# A nanobody against an ArsR/SmtB family transcription factor

The surface covered by the nanobody was a highly charged patch of helices and adjoining loops on an ArsR/SmtB family transcription factor from the Terrabacteria group.

Target sequence: MVTDDVFAVIAEATRRDILVSLRKGDKAVGELVQELEASQPTISKHLKVLPEADLVSMRAQGQKRYYTLNPKPLAGVASWLETFDVAS

Starting nanobody: EVQLVESGGGLVQPGGSLRLSCTASGMTSGIIAMGWYRQAPGNQRELAATIFFGGRTNYADSVKGRFTISRDKNTVYLQMNSLKPEDTAVYYCHLRLDLGIYDYPDYWGQGTQVTVSS

This is the structural model for those sequences.
């Protein structure tokens, strides 16, 4: 399944954990694996999905790939949540 | 500074239930995970349950199906059902924080005694 829908992409808990981990700066796969206590194949799988909703960008630096949070698509989710007045 | 306030321990009979809570305060936005580790006398501290702030949970095999971890903002709860004598331990609230620039400290609460005995 290929999707650009932010809601579909963030429905999966591991992808949400990755986004939370990237709040404080870019990270390589190994840092995410260690921080989230998850397997590398699992983390790598989700890192291929997150760019499809423009939630994460990747850059190569030498032999490593670094991933950076793009929070812009989350604005639509935040606006949708505000409709319900759940944040007070 | 980071503070962890724990509550909910006590003495309970086998088969009973307890609910632990832990509230984190004094930190900025950077929490990755919270949970509980436990330590029985003479043993090493071991994981009981963790919740990652994206929603993923992780449980020790010995508590799966009996313990449920949940979160409301910076407070986490551990519902402990069907308690057994081997669950007797001091339960320590745990917090993993990301301060950036490879600074990922762990913080621990003071510990809450859980005793399961007839």

All structures and outcomes were computed rather than measured, with shifts in binding reflecting how a prediction rated each variant's interface. Numbering was sequential along each chain, not by an antibody scheme. Each trial changed the incumbent, the best nanobody so far, and was compared with it; only changes that ranked higher were carried forward.

## CDR2 and the flanking loops

Trial 1 made F52L/D98L. F52 had rested against target D17, L36 and E37, while D98 had touched target K24 and formed a salt bridge with K27, near the like-charged E35. Computed binding fell sharply. No reliable pose emerged, possibly because an aromatic face and a charge pair were removed together.

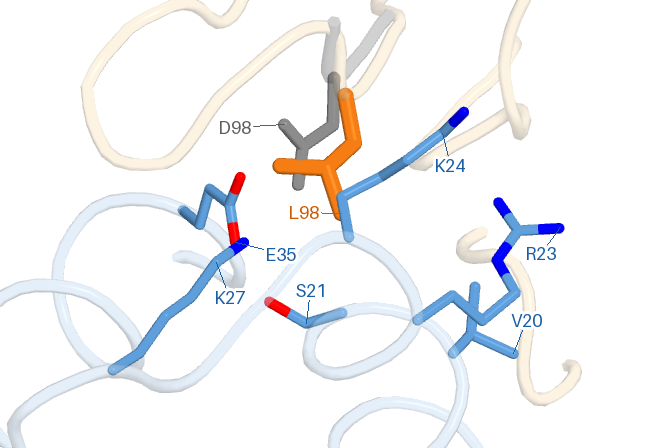
D98L overlaid on the earlier pose near target K24, K27 and E35, with the old side chain gray, the new one orange and target residues blue. Here and below, any dashes link polar atoms that lie close in one sampled model; the description keeps to bonds found in a majority of the models.

Trial 2, F52R/R56D, altered the same phenylalanine and an arginine that had paired with target D17 and hydrogen-bonded to the L36 backbone. The variant ranked far lower and could not be placed with confidence. An aspartate facing target D17 probably turned attraction into repulsion, although F52R may also have contributed.

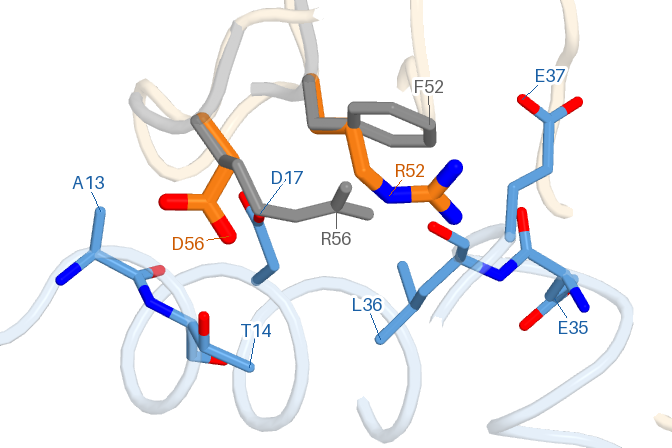
F52R/R56D overlaid on the earlier pose near target D17, L36 and E37.

In trial 3, G30E/F52M, the ring gave way to a flexible methionine, and a CDR1 glycine that had grazed target R23 and K24 became acidic. Computed binding dropped steeply, leaving the pose uncertain. Hydrophobicity alone may not have sufficed at position 52, but the changes were not separated.

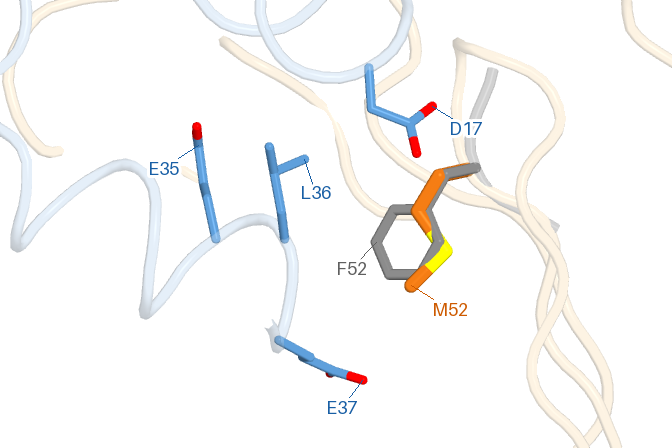
F52M overlaid on the earlier pose near target D17, L36 and E37.

Trial 4 introduced G55S/D98E. G55 had made a backbone hydrogen bond with target D17, and D98 had paired with target K27. The design ranked lower, without a dependable pose. Serine may have strained the glycine-rich turn, or the longer acid may have fitted poorly beside target E35.

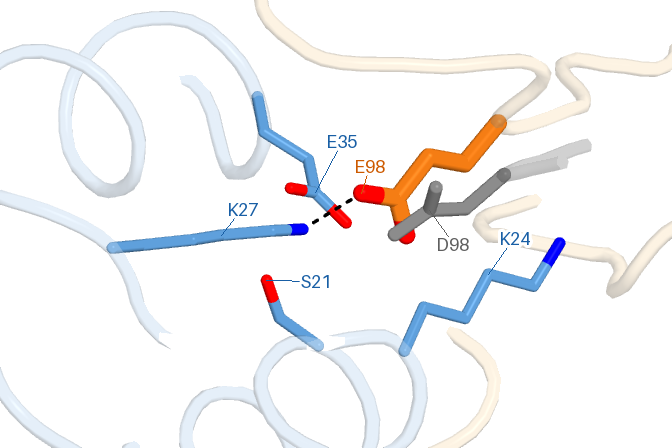
D98E beside target K24, K27 and E35.

Trial 5, G55H/D98Q/G100Q, revisited both positions and added a glycine that had brushed target K24. A large fall in computed binding followed. The new contacts could not be assigned; crowding in the turn and loss of the charge facing target K27 were both plausible causes.

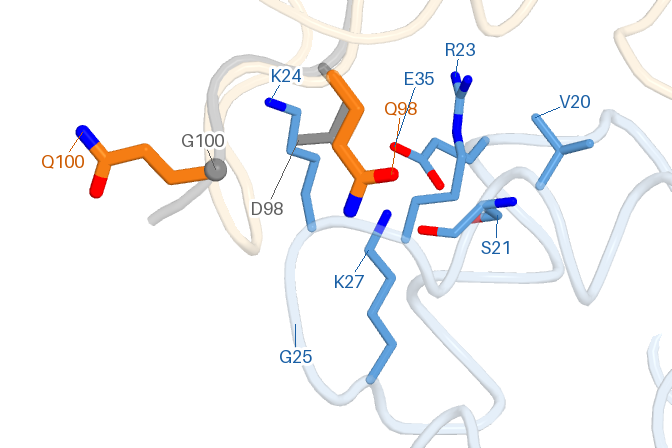
D98Q/G100Q overlaid on the earlier pose near target K24, G25 and K27.

## The CDR3 tip and the CDR2 turn

Trial 6 made the single change Y102N, where tyrosine had only skimmed target E31. Computed binding went up, and the variant became the incumbent. N102 had no persistent partner on the target, so the contacts did not explain the gain.

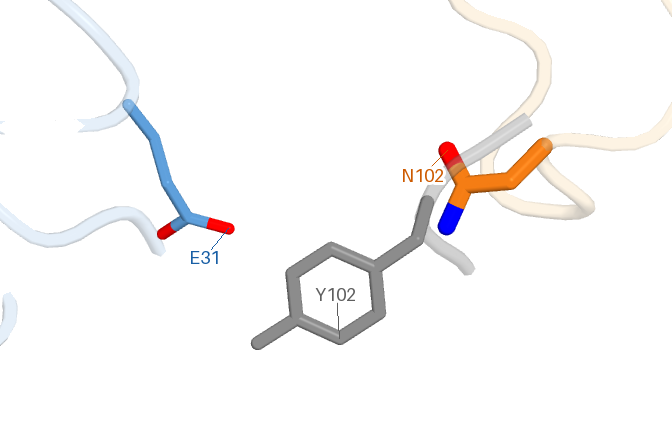
Y102N beside target E31.

Trial 7, G54D, replaced a glycine that had formed backbone hydrogen bonds with target R16 and D17. It ranked far lower and yielded no trustworthy pose. So close an approach probably left little room for a side chain, particularly an acid next to target D17.

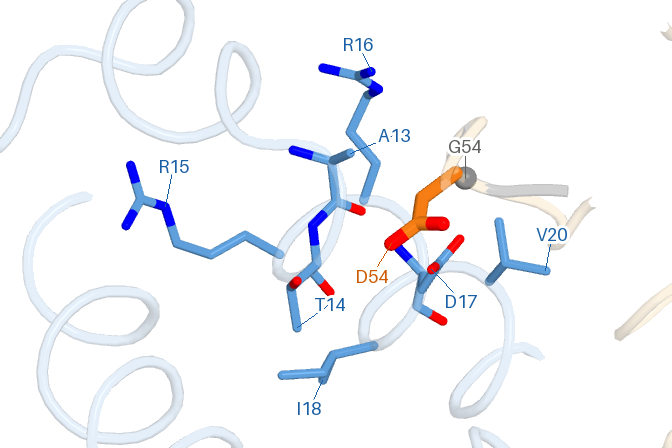
G54D overlaid on the earlier pose near target A13, R16 and D17.

Trial 8 applied I101S/N102H to two residues without stable target contacts. The pair ranked higher and was kept. H102 lay against target E31 and hydrogen-bonded to it, while S101 remained free. This may have outweighed two losses elsewhere: a backbone bond from binder S29 to target R23, and packing of binder I32 against target V20.

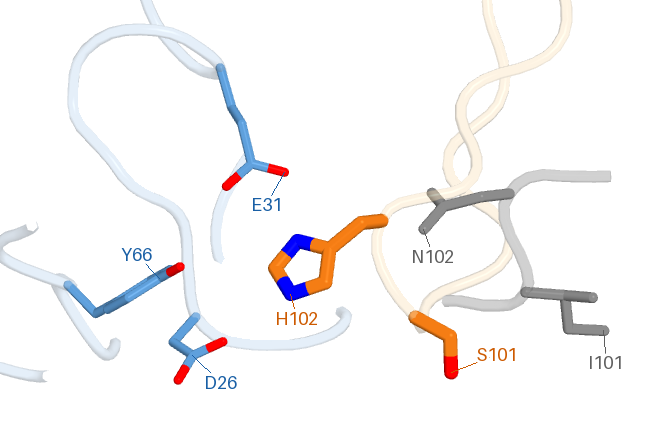
I101S/N102H near target D26, E31 and Y66, with the old binder overlaid on the new pose.

## Around target E35, L36 and E37

Trial 9 made F52K/R96K. F52 had covered target D17, L36 and E37, and R96 had bonded to the target E35 backbone while pairing with E37. Computed binding went down markedly, and the pose was unresolved. Although lysine matched the acidic surface in charge, it probably reproduced neither the ring's flat face nor arginine's spread of hydrogen bonds.

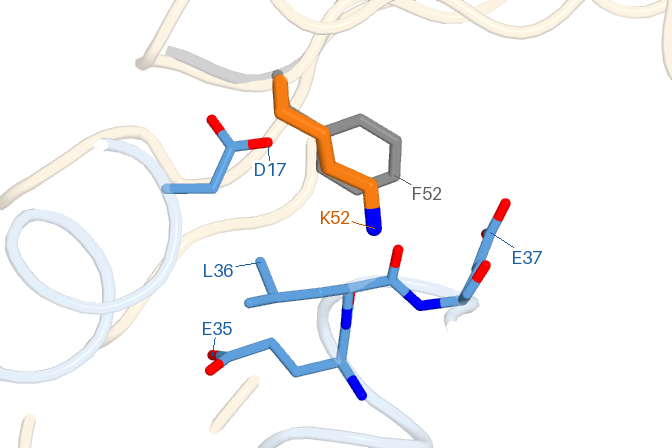
F52K overlaid on the earlier pose near target D17, L36 and E37.

Trial 10, I32A/F52Y, shortened an isoleucine that had leaned on target S21 and E35 and added a hydroxyl to the ring at position 52. The result ranked far below the incumbent, with no secure placement. Alanine may have left a cavity, or the hydroxyl may have lacked room.

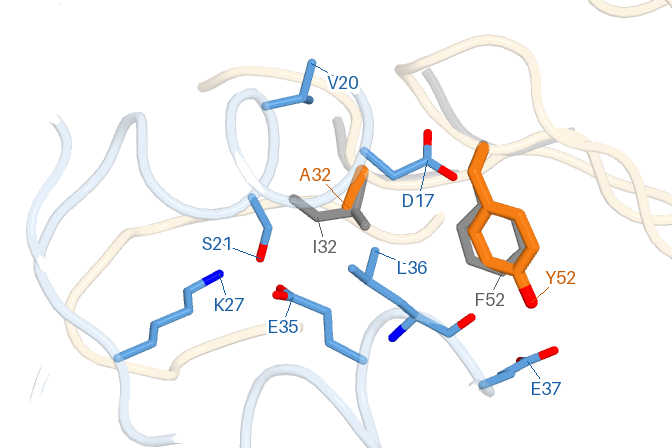
I32A/F52Y overlaid on the earlier pose near target D17, S21, E35 and L36.

## CDR1 and CDR3 around the target's basic loop

Trial 11 combined S29D/G100R/S101A. S29 had hydrogen-bonded to target K24, G100 had barely reached it, and S101 had lacked a regular partner. Computed binding rose, and all three changes were carried forward. D29 formed a salt bridge with target K24, A101 grazed that lysine, and R100 made no lasting contact. The new charge pair was a likely contributor, though it was not tested alone.

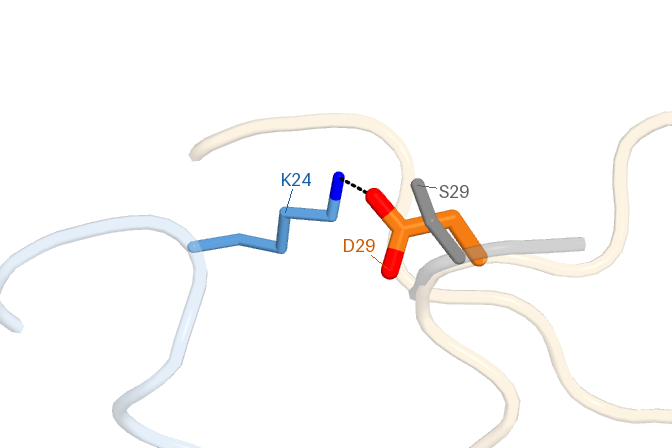
S29D beside target K24.

In trial 12, I32Y enlarged a side chain then nestled against target V20, S21 and E35. The variant ranked much lower. No reliable pose remained, suggesting that a space suited to a branched aliphatic residue could not hold tyrosine.

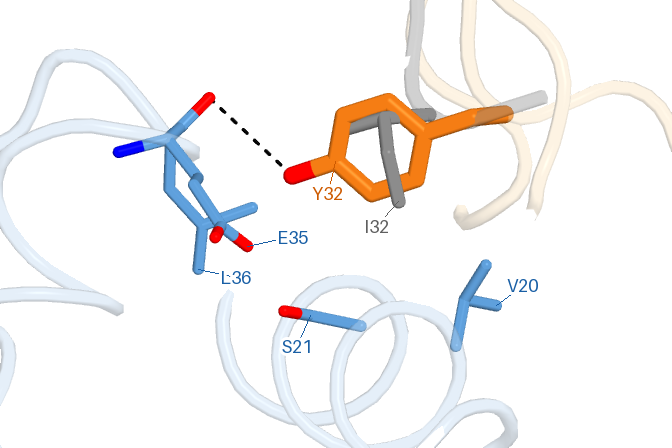
I32Y among target V20, S21, E35 and L36.

Trial 13 made I31W/F52Y/D98H. Binder I31 had formed a backbone hydrogen bond with target R23, F52 had lain across target D17, L36 and E37, and D98 had paired with target K27. Computed binding declined greatly, and the contacts became uncertain. Added bulk or the missing negative charge could have been responsible.

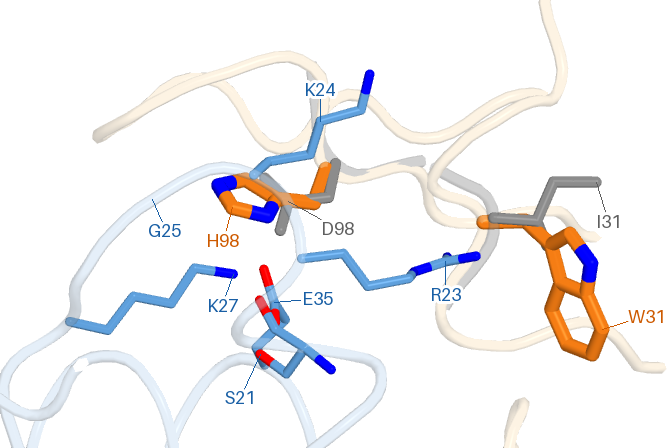
I31W/D98H overlaid on the earlier pose near target R23, K24 and K27.

Trial 14, L99F/H102Y, replaced a leucine in marginal contact with target K24 and the histidine bonded to target E31. It ranked higher and became the incumbent. F99 packed against target Q34 and E35 and made a backbone hydrogen bond with E35, whereas the restored Y102 had no steady partner. Binder D29 gained a salt bridge with target R23, and R100 reached target K24 and the D26 backbone. Hydrogen bonds from binder I31 to target R23 and from binder Y104 to target E31 were lost. Because removing Y102 had helped earlier, F99 was the likelier source of the gain, perhaps by reseating CDR3.

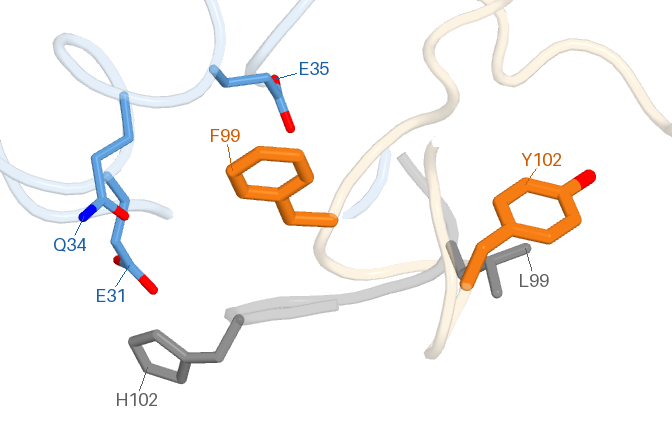
L99F/H102Y near target E31, Q34 and E35, with the old binder overlaid on the new pose.

Trial 15 introduced D29Y/R100Y. D29 had bridged target R23 and K24, while R100 had run along the target loop from K24 to K27 and paired with E31. Computed binding went far down. Neither tyrosine held a contact, and binder A101 left target K24, although binder I31 regained its bond to target R23. This region appeared to favor complementary charges over aromatic bulk at one or both positions.

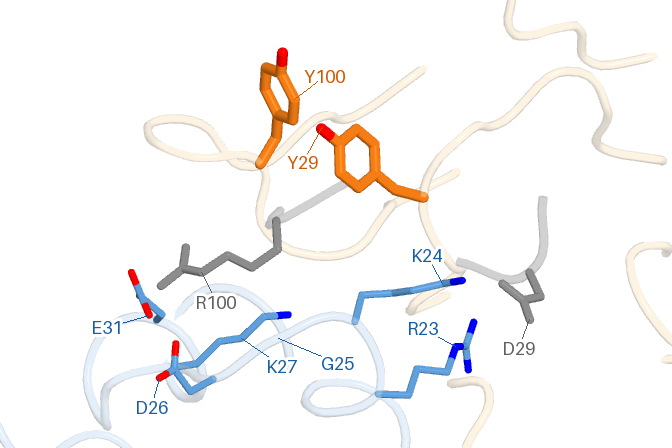
D29Y/R100Y beside target R23, K24, D26, K27 and E31.

## The helix bearing target D17

Trial 16 made I32A/F53H/G54A. I32 had contacted target S21 and E35, F53 had lightly touched target D17 and V20, and G54 had made backbone bonds with target R16 and D17. The design ranked far lower and lacked a credible pose. Even a methyl group may have crowded position 54, but the other changes could not be excluded.

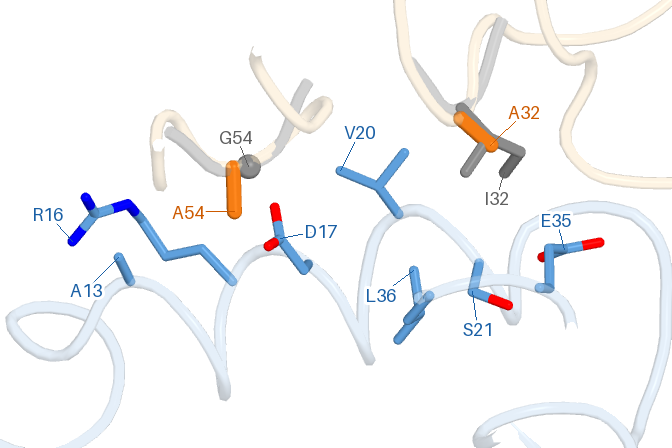
I32A/G54A overlaid on the earlier pose near target R16, D17, S21 and E35.

Trial 17, R56K/L97Q, changed the arginine linking target D17 to the L36 backbone and a leucine at the fringe of target E35. Computed binding went down. K56 made only glancing contacts, and Q97 stayed peripheral. Binder D29 lost its salt bridge with target R23, and R100 its packing against target K24 and K27, while binder I31 recovered its bond to target R23. Lysine probably could not span both of arginine's partners, though L97Q may also have disturbed CDR3.

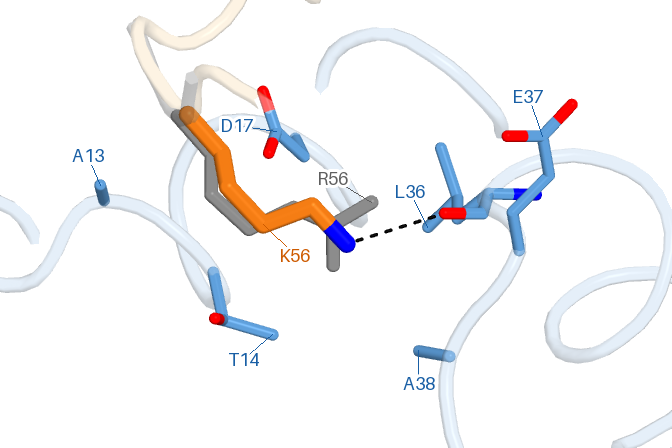
R56K beside target D17, L36 and E37.

## The whole interface

The best design came from trial 14. It carried S29D/L99F/G100R/I101A relative to the start, ranked far higher, and had a confidently predicted interface.

Final nanobody: EVQLVESGGGLVQPGGSLRLSCTASGMTDGIIAMGWYRQAPGNQRELAATIFFGGRTNYADSVKGRFTISRDKNTVYLQMNSLKPEDTAVYYCHLRLDFRAYDYPDYWGQGTQVTVSS

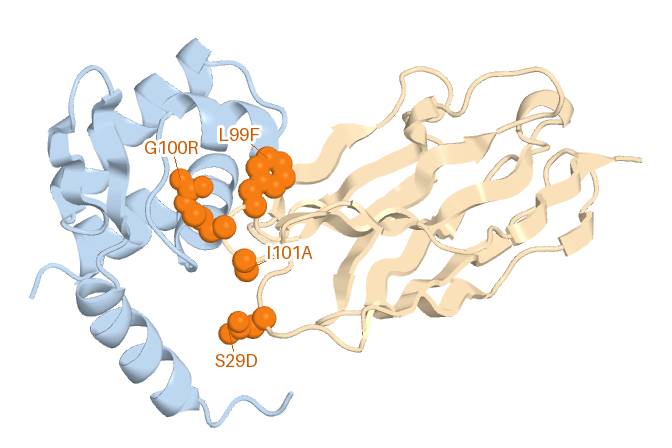
The final complex, with the target pale blue, the binder pale orange and side chains that differ from the start as orange spheres.

The predictions favored a binder that kept F52 against target D17, L36 and E37, glycines at 54 and 55 against the helix, and isoleucine at 32. They favored matched charges around this core: R56 for target D17, R96 for target E37, D98 for target K27, D29 for target R23 and K24, and R100 for target E31. An aromatic F99 added packing against target Q34 and E35.

The clearest things to avoid were aspartate at 54 and tyrosine at 32, each tested alone. On the less direct evidence of combined changes, the predictions also disfavored replacing F52, G55 or D98, shrinking I32, exchanging R56 or R96 for lysine, and trading the charges at 29 and 100 for aromatic rings.